The binder covers a largely hydrophobic surface on a DUF5655 domain-containing protein from Mucilaginibacter, where a helix near the N-terminus lies beside several β-strands and their loops. All structures and binding effects here are predictions from computer models, not measurements.

Target sequence: MLAFDKILAEVADWEKVLVGVTPNCIVFTRRVGFLIIRPMKKWLDIKFYSAGPHPEKPVIKSKAVGNKFENHIRVDTADDIRPGLFVYIRQSYELMRRKRSNSDIVHLNEAERSGEDQSS

Starting minibinder, 69 residues: ENLKIVKDKKRNVVYLVSDKGEIIGKAYSGSNMELFVVTSNPEIAKAAEKAGVPVLTKEEASKIFEAMQ

Structure prediction before any mutation:
Amino acid sequence: MLAFDKILAEVADWEKVLVGVTPNCIVFTRRVGFLIIRPMKKWLDIKFYSAGPHPEKPVIKSKAVGNKFENHIRVDTADDIRPGLFVYIRQSYELMRRKRSNSDIVHLNEAERSGEDQSS
Amino acid sequence: ENLKIVKDKKRNVVYLVSDKGEIIGKAYSGSNMELFVVTSNPEIAKAAEKAGVPVLTKEEASKIFEAMQ
Repeated sequence: MLAFDKILAEVADWEKVLVGVTPNCIVFTRRVGFLIIRPMKKWLDIKFYSAGPHPEKPVIKSKAVGNKFENHIRVDTADDIRPGLFVYIRQSYELMRRKRSNSDIVHLNEAERSGEDQSS
Repeated sequence: ENLKIVKDKKRNVVYLVSDKGEIIGKAYSGSNMELFVVTSNPEIAKAAEKAGVPVLTKEEASKIFEAMQ
């Protein structure tokens, strides 16, 4: 059982989740990306977001990005996929699906494309 | 929950749109992001098919991951 399979089995069926693929990353999206997984040869680099700093293990790096924090975890095996990880991912999902304010379709313009980040 | 998946070719994005017309999810496809759904919800699967967005099984998505290594 791959570590990715455990994450996929839990997260893919969460409400209104889309899965995006770039050459190097798999991105789980609810409004914006909330979980970014970079497959390495023998491990996963997992990125998720939080409202405040997240200096605690297993987070190995936590960086302020706008009004949120971008957190990284290294997962080597399926045994590293613990219930606490899904709590963090769920918090990221809830954080990133929230709109700041007016997120109507009318916001689809050049200013939104050029100035929008994924924080909200 | 009547969802739609809408492609905006001009902006190279794909949107998940609510039945109220509100954008509730987006991904950029212009620089190599491809969207799909992995869902057991038949309503979401039907919306994705209508929008031309692939619906994958968990096994198929896992194989994409394996190929990315």

Each variant is built on the best design so far, called the template, and compared with it. Mutations always refer to the binder.

Once R11Y and K26Q are introduced, the binder is predicted to bind about as before. Loop position 11 only grazes the target with either side chain. On strand 3, K26 forms a salt bridge with target E112, whereas glutamine lies against target I105 and hydrogen-bonds to the backbone of target R31 and D104. The new contacts may offset the lost ones. The starting design remains the template.

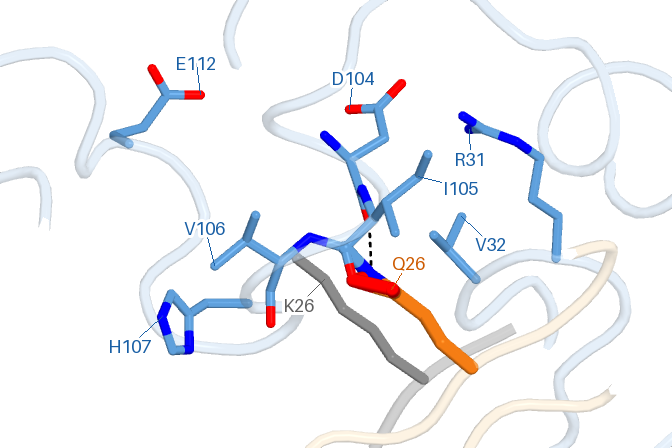
K26Q near target R31, D104, I105 and E112, with the old side chain gray, the new one orange and target residues blue. These views use one predicted model apiece and draw its polar contacts as dashes; some don't hold up in repeat predictions, and the text doesn't count them.

The predicted effect of I5V with K26L is a reduction in binding. I5, on strand 1, has no steady target contact in the template, and leucine cannot keep the salt bridge from K26 to target E112. The variant yields no reliable binding pose, so the contacts cannot tell us which mutation is responsible. Both are dropped.

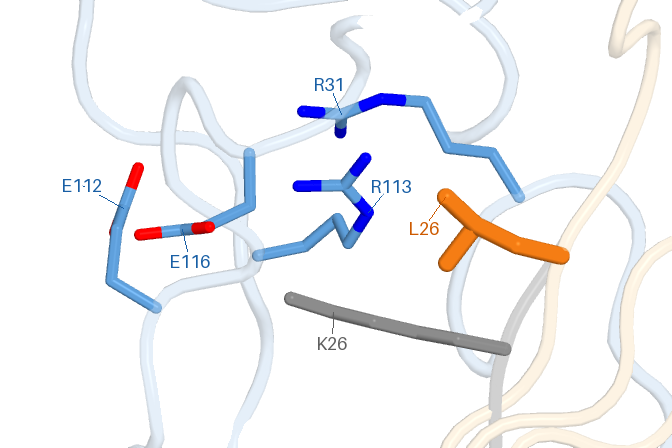
K26L with target R31, E112, R113 and E116.

Against the target, the L3M variant is predicted to perform worse than the template. Both side chains rest on target K16 from this loop position, but the pose shifts. Binder A27 reaches target T29, while binder L16 leaves target L18 and binder I24 loses its backbone hydrogen bond to target R31. The cost may lie in that rearrangement, and L3 stays.

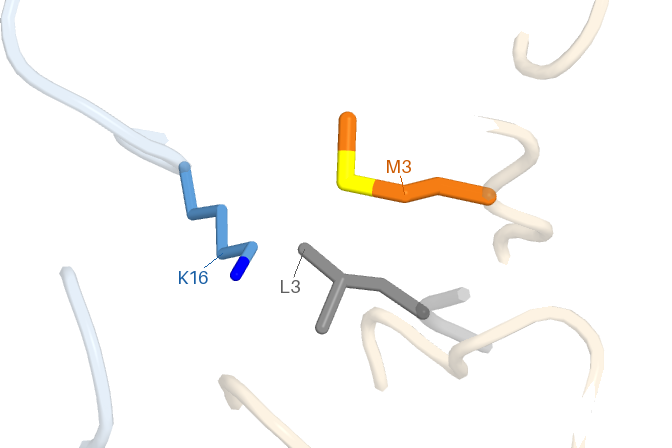
L3M beside target K16.

With V37I and K58F, the modelled complex weakens. Isoleucine at loop position 37 touches target L18 just as valine does. On helix 2, K58 lays its hydrocarbon stem on target L8 and A9 and pairs its charge with target D13. Phenylalanine keeps the packing and adds target A12, but gives up the salt bridge. That is a plausible cause, though the mutations are not tested separately and binder L16 and I24 also lose contacts. Neither is kept.

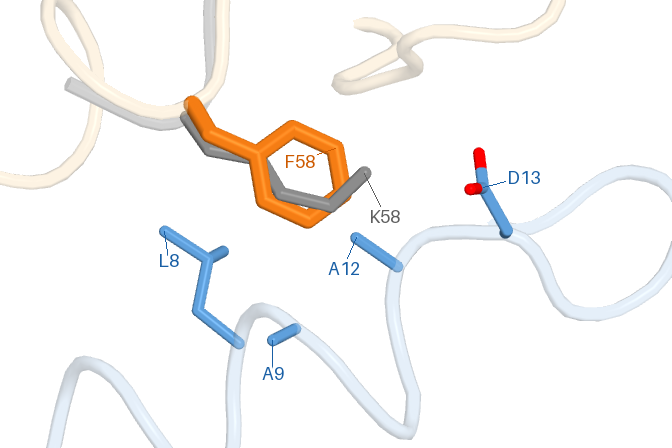
K58F with target L8, A9, A12 and D13.

With T39N in place, the binder is expected to hold the target much as before. This loop threonine has no steady contact, while asparagine hydrogen-bonds to the backbone of target A12. An exposed hydrogen bond may do little more than replace one with water. The template is unchanged.

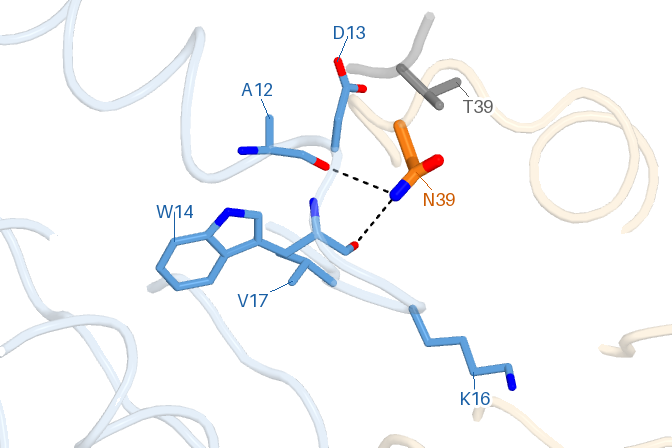
T39N near target A12, D13 and K16.

The effect of V37K on predicted binding is an improvement. Valine only packs against target L18. Lysine preserves that contact and adds hydrogen bonds to the backbone of target A12 and V17, probably because its long stem can cover the leucine while its amine reaches carbonyl oxygens. The pose shifts too, bringing binder V38 onto target L8 as binder L16 and I24 lose contacts. This variant becomes the template.

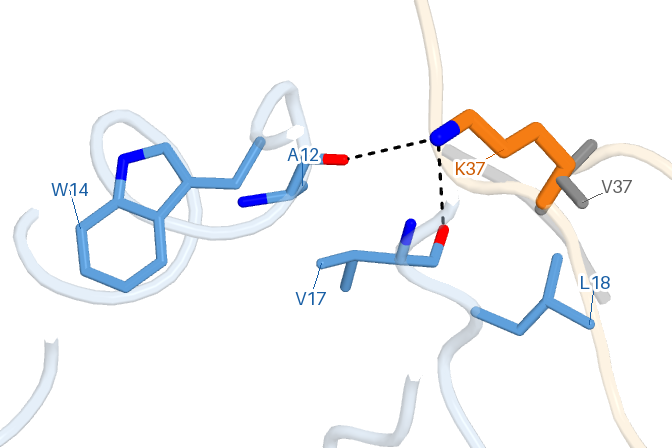
V37K with target A12, V17 and L18.

The E34V and A61L variant outperforms the template in the prediction. On helix 2, A61 touches target L8, and the larger leucine reaches target F4 as well. Binder F65 also gains packing on target I26 and I37. On strand 4, E34 makes a backbone hydrogen bond with target V21, while valine only skims target V19 to V21 in this model. Fuller hydrophobic packing is a likely explanation, although the credit cannot be divided. Both mutations carry forward.

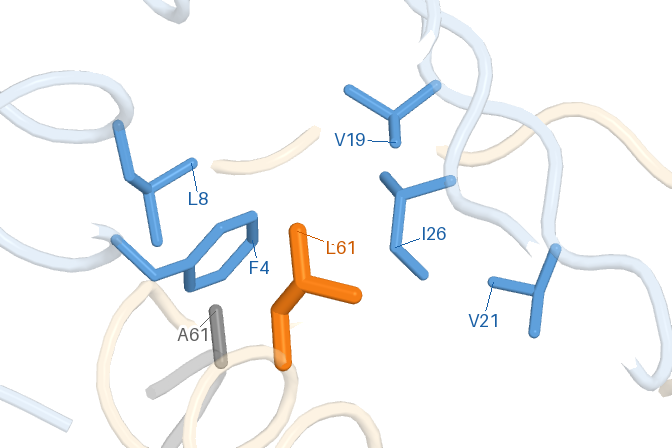
A61L with target F4, L8, V19, V21 and I26.

Owing to L3I and F36I, the computed complex strengthens. Position 3 now has no steady target contact as either residue. On strand 4, isoleucine keeps the backbone hydrogen bond that F36 makes with target V19 and adds side-chain packing on target V19 and V21. Binder I5 also settles onto target V21, T22 and P23. A compact, β-branched residue may suit these paired strands better than a ring. Both mutations join the template.

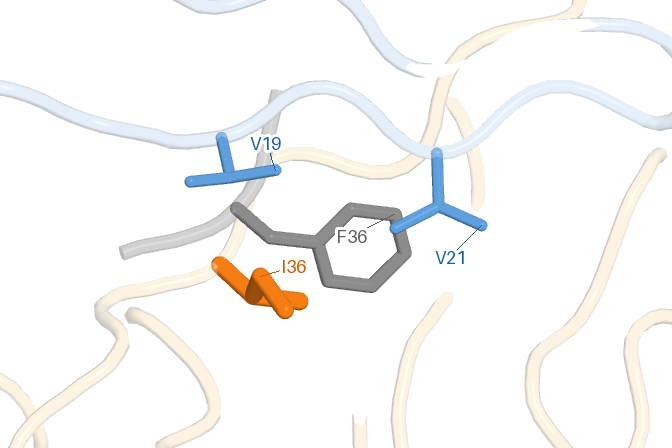
F36I beside target V19 and V21.

Once I64L is introduced, the binder is predicted to grip the target more tightly. From helix 2, isoleucine hardly reaches target V21, whereas leucine packs against it. The two are the same size, so the gain probably comes from shape, perhaps helped by leucine's greater preference for helices. L64 is kept.

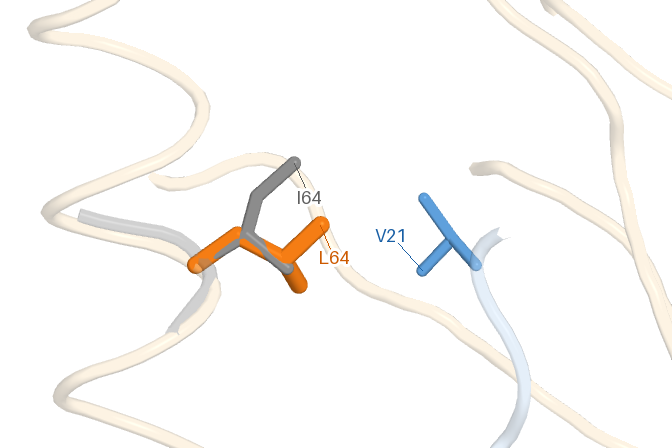
I64L beside target V21.

The predicted effect of V34N with L64K is a large loss of binding. In the current template, V34 makes a backbone hydrogen bond with target V21 and L64 packs on the same residue. Asparagine only brushes that strand, and lysine finds no steady contact. The pose shifts, and binder I5 comes away from target V21 to P23. Polar side chains seem poorly suited around this valine, though either mutation could dominate. Both are discarded.

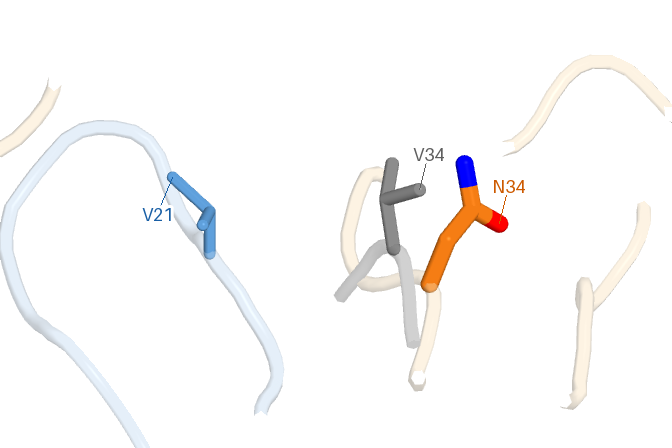
V34N beside target V21.

Against the target, E66R is computed to be on par with the template. On helix 2, glutamate has no steady contact and arginine leans on target L2. Since even a charge reversal matters so little, this position is probably peripheral. E66 stays.

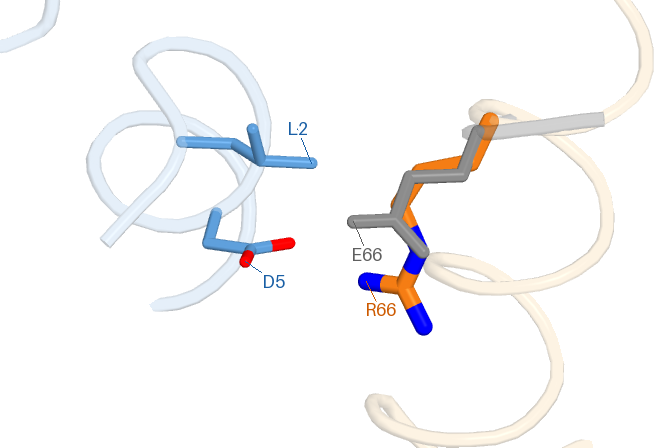
E66R near target L2 and D5.

Owing to I36F, the modelled complex weakens sharply. Phenylalanine retains the backbone hydrogen bond to target V19 and the packing on target V21, but loses side-chain contact with V19. Binder V14 also leaves target P23. This reversal isolates position 36 and supports the idea that isoleucine drove the earlier gain from L3I and F36I. The template keeps I36.

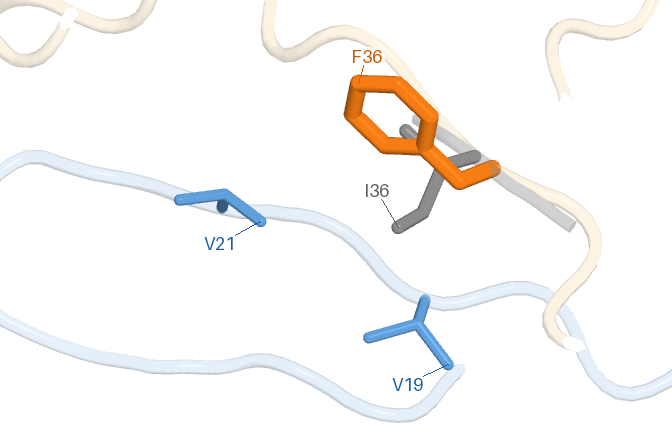
I36F beside target V19 and V21.

With V34I, the binder is predicted to bind more loosely. Both residues make the same backbone hydrogen bond from strand 4 to target V21, so the contacts do not explain the loss. There may simply be little room for an extra carbon. V34 remains.

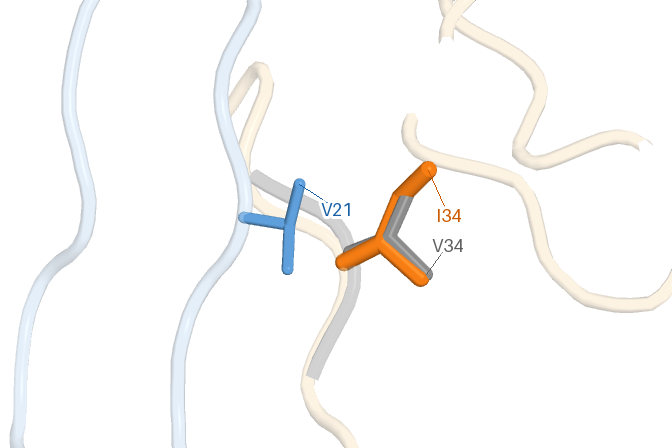
V34I beside target V21.

The computed effect of F65Y is a reduction in binding. From helix 2, F65 sits in a hydrophobic pocket formed by target F4, I26, I37, P39 and L44. Tyrosine loses target I37 and picks up target L2, while binder I36 slips off target V21. The added hydroxyl may be both too bulky and too polar for the pocket. The mutation is dropped.

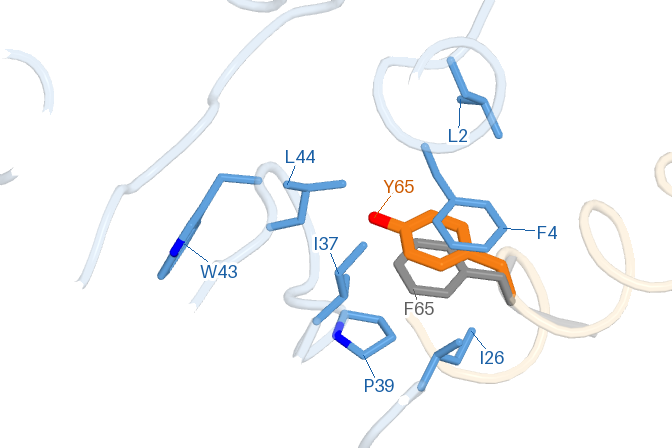
F65Y among target L2, F4, I26, I37, P39 and L44.

The N32G variant falls short of the template in predicted binding. This loop asparagine rests on target T22, whereas glycine makes only glancing contact with target V21 to P23. Removing the side chain probably costs that packing and may also loosen the loop. N32 is retained.

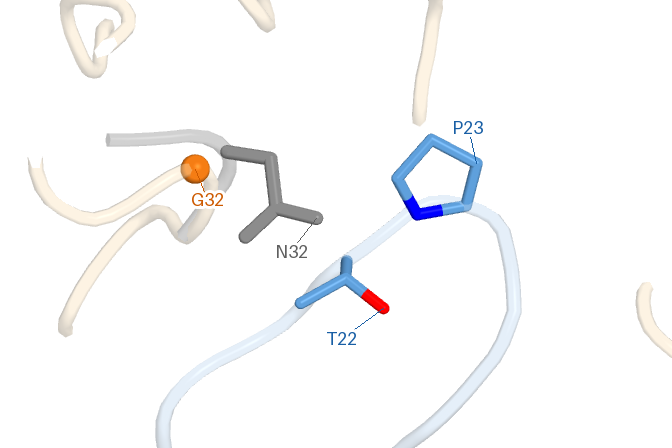
N32G near target T22 and P23.

With F65W, the predicted complex becomes far weaker. Tryptophan touches the same pocket residues as phenylalanine, so the difference seems to lie elsewhere. Binder I5 loses target T22 and P23, and binder I36 loses target V21, although binder K7 and V14 make new contacts nearby. The larger ring may push the binder out of its close fit along the strand. The template stands.

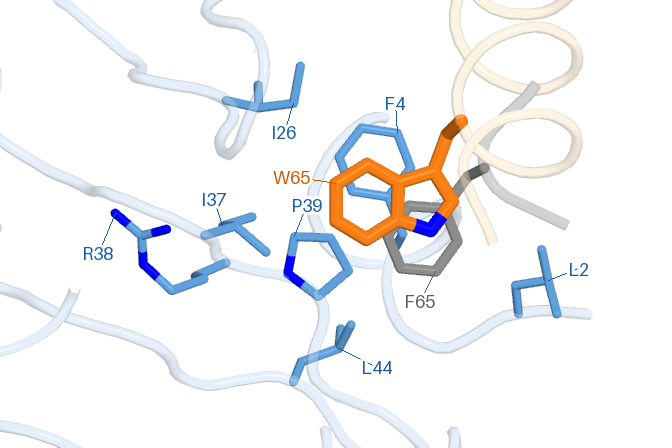
F65W among target F4, I26, I37, P39 and L44.

Once F65L is introduced, the binder is expected to bind about as well as the template. Leucine keeps target F4 and P39 and adds target M1, but no longer reaches target I26, I37 or L44. Binder Q69 gains packing on target M40. The pocket appears to tolerate a smaller hydrophobic residue better than a larger or more polar one. F65 stays.

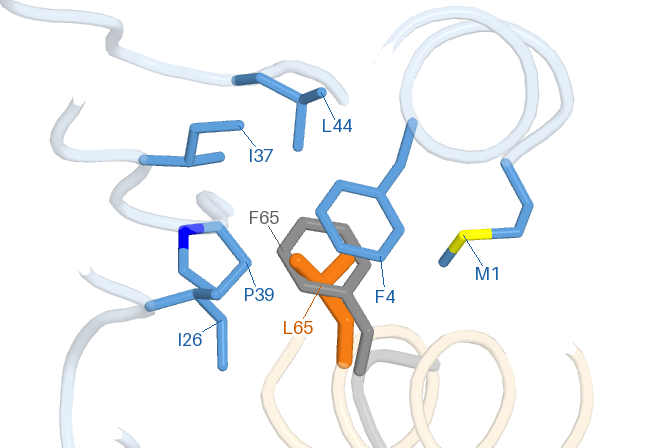
F65L with target M1, F4, I26, I37, P39 and L44.

The best design overall carries L3I, E34V, F36I, V37K, A61L and I64L. Its predicted binding is far better than that of the starting design, and its interface is modelled with confidence.

Final sequence: ENIKIVKDKKRNVVYLVSDKGEIIGKAYSGSNMVLIKVTSNPEIAKAAEKAGVPVLTKEELSKLFEAMQ

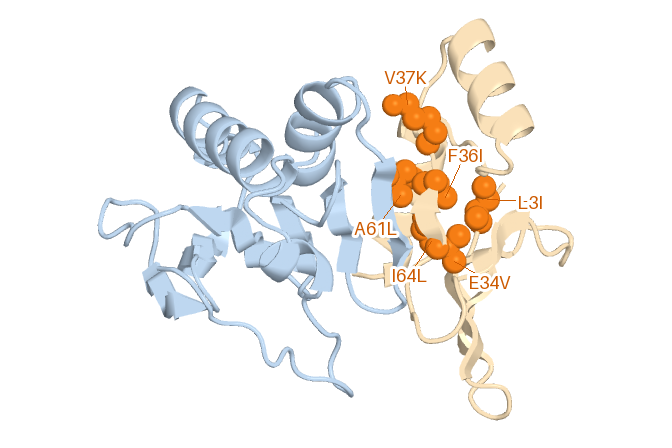
The final complex, with the target pale blue, the binder pale orange and side chains that differ from the start as orange spheres.

The predictions favor a binder that pairs a strand with target V19 and V21 and surrounds them with closely fitted aliphatic side chains. That means valine at binder position 34 and isoleucine at 36, both making backbone hydrogen bonds, with leucine at 64 covering target V21. Along helix 2, the favored design places leucine at 61 against target F4 and L8, and phenylalanine at 65 in the neighbouring pocket, where leucine does about as well.

At the margins, the models favor side chains that combine packing with polar character. Binder K37 covers target L18 while hydrogen-bonding to the target backbone, binder N32 rests on target T22, and binder K58 pairs with target D13, though its value is not isolated. Extra contacts from binder positions 39 and 66 bring no clear predicted gain. The models argue against extra bulk at 34, phenylalanine at 36, tyrosine or tryptophan at 65, glycine at 32, and making 34 and 64 polar together.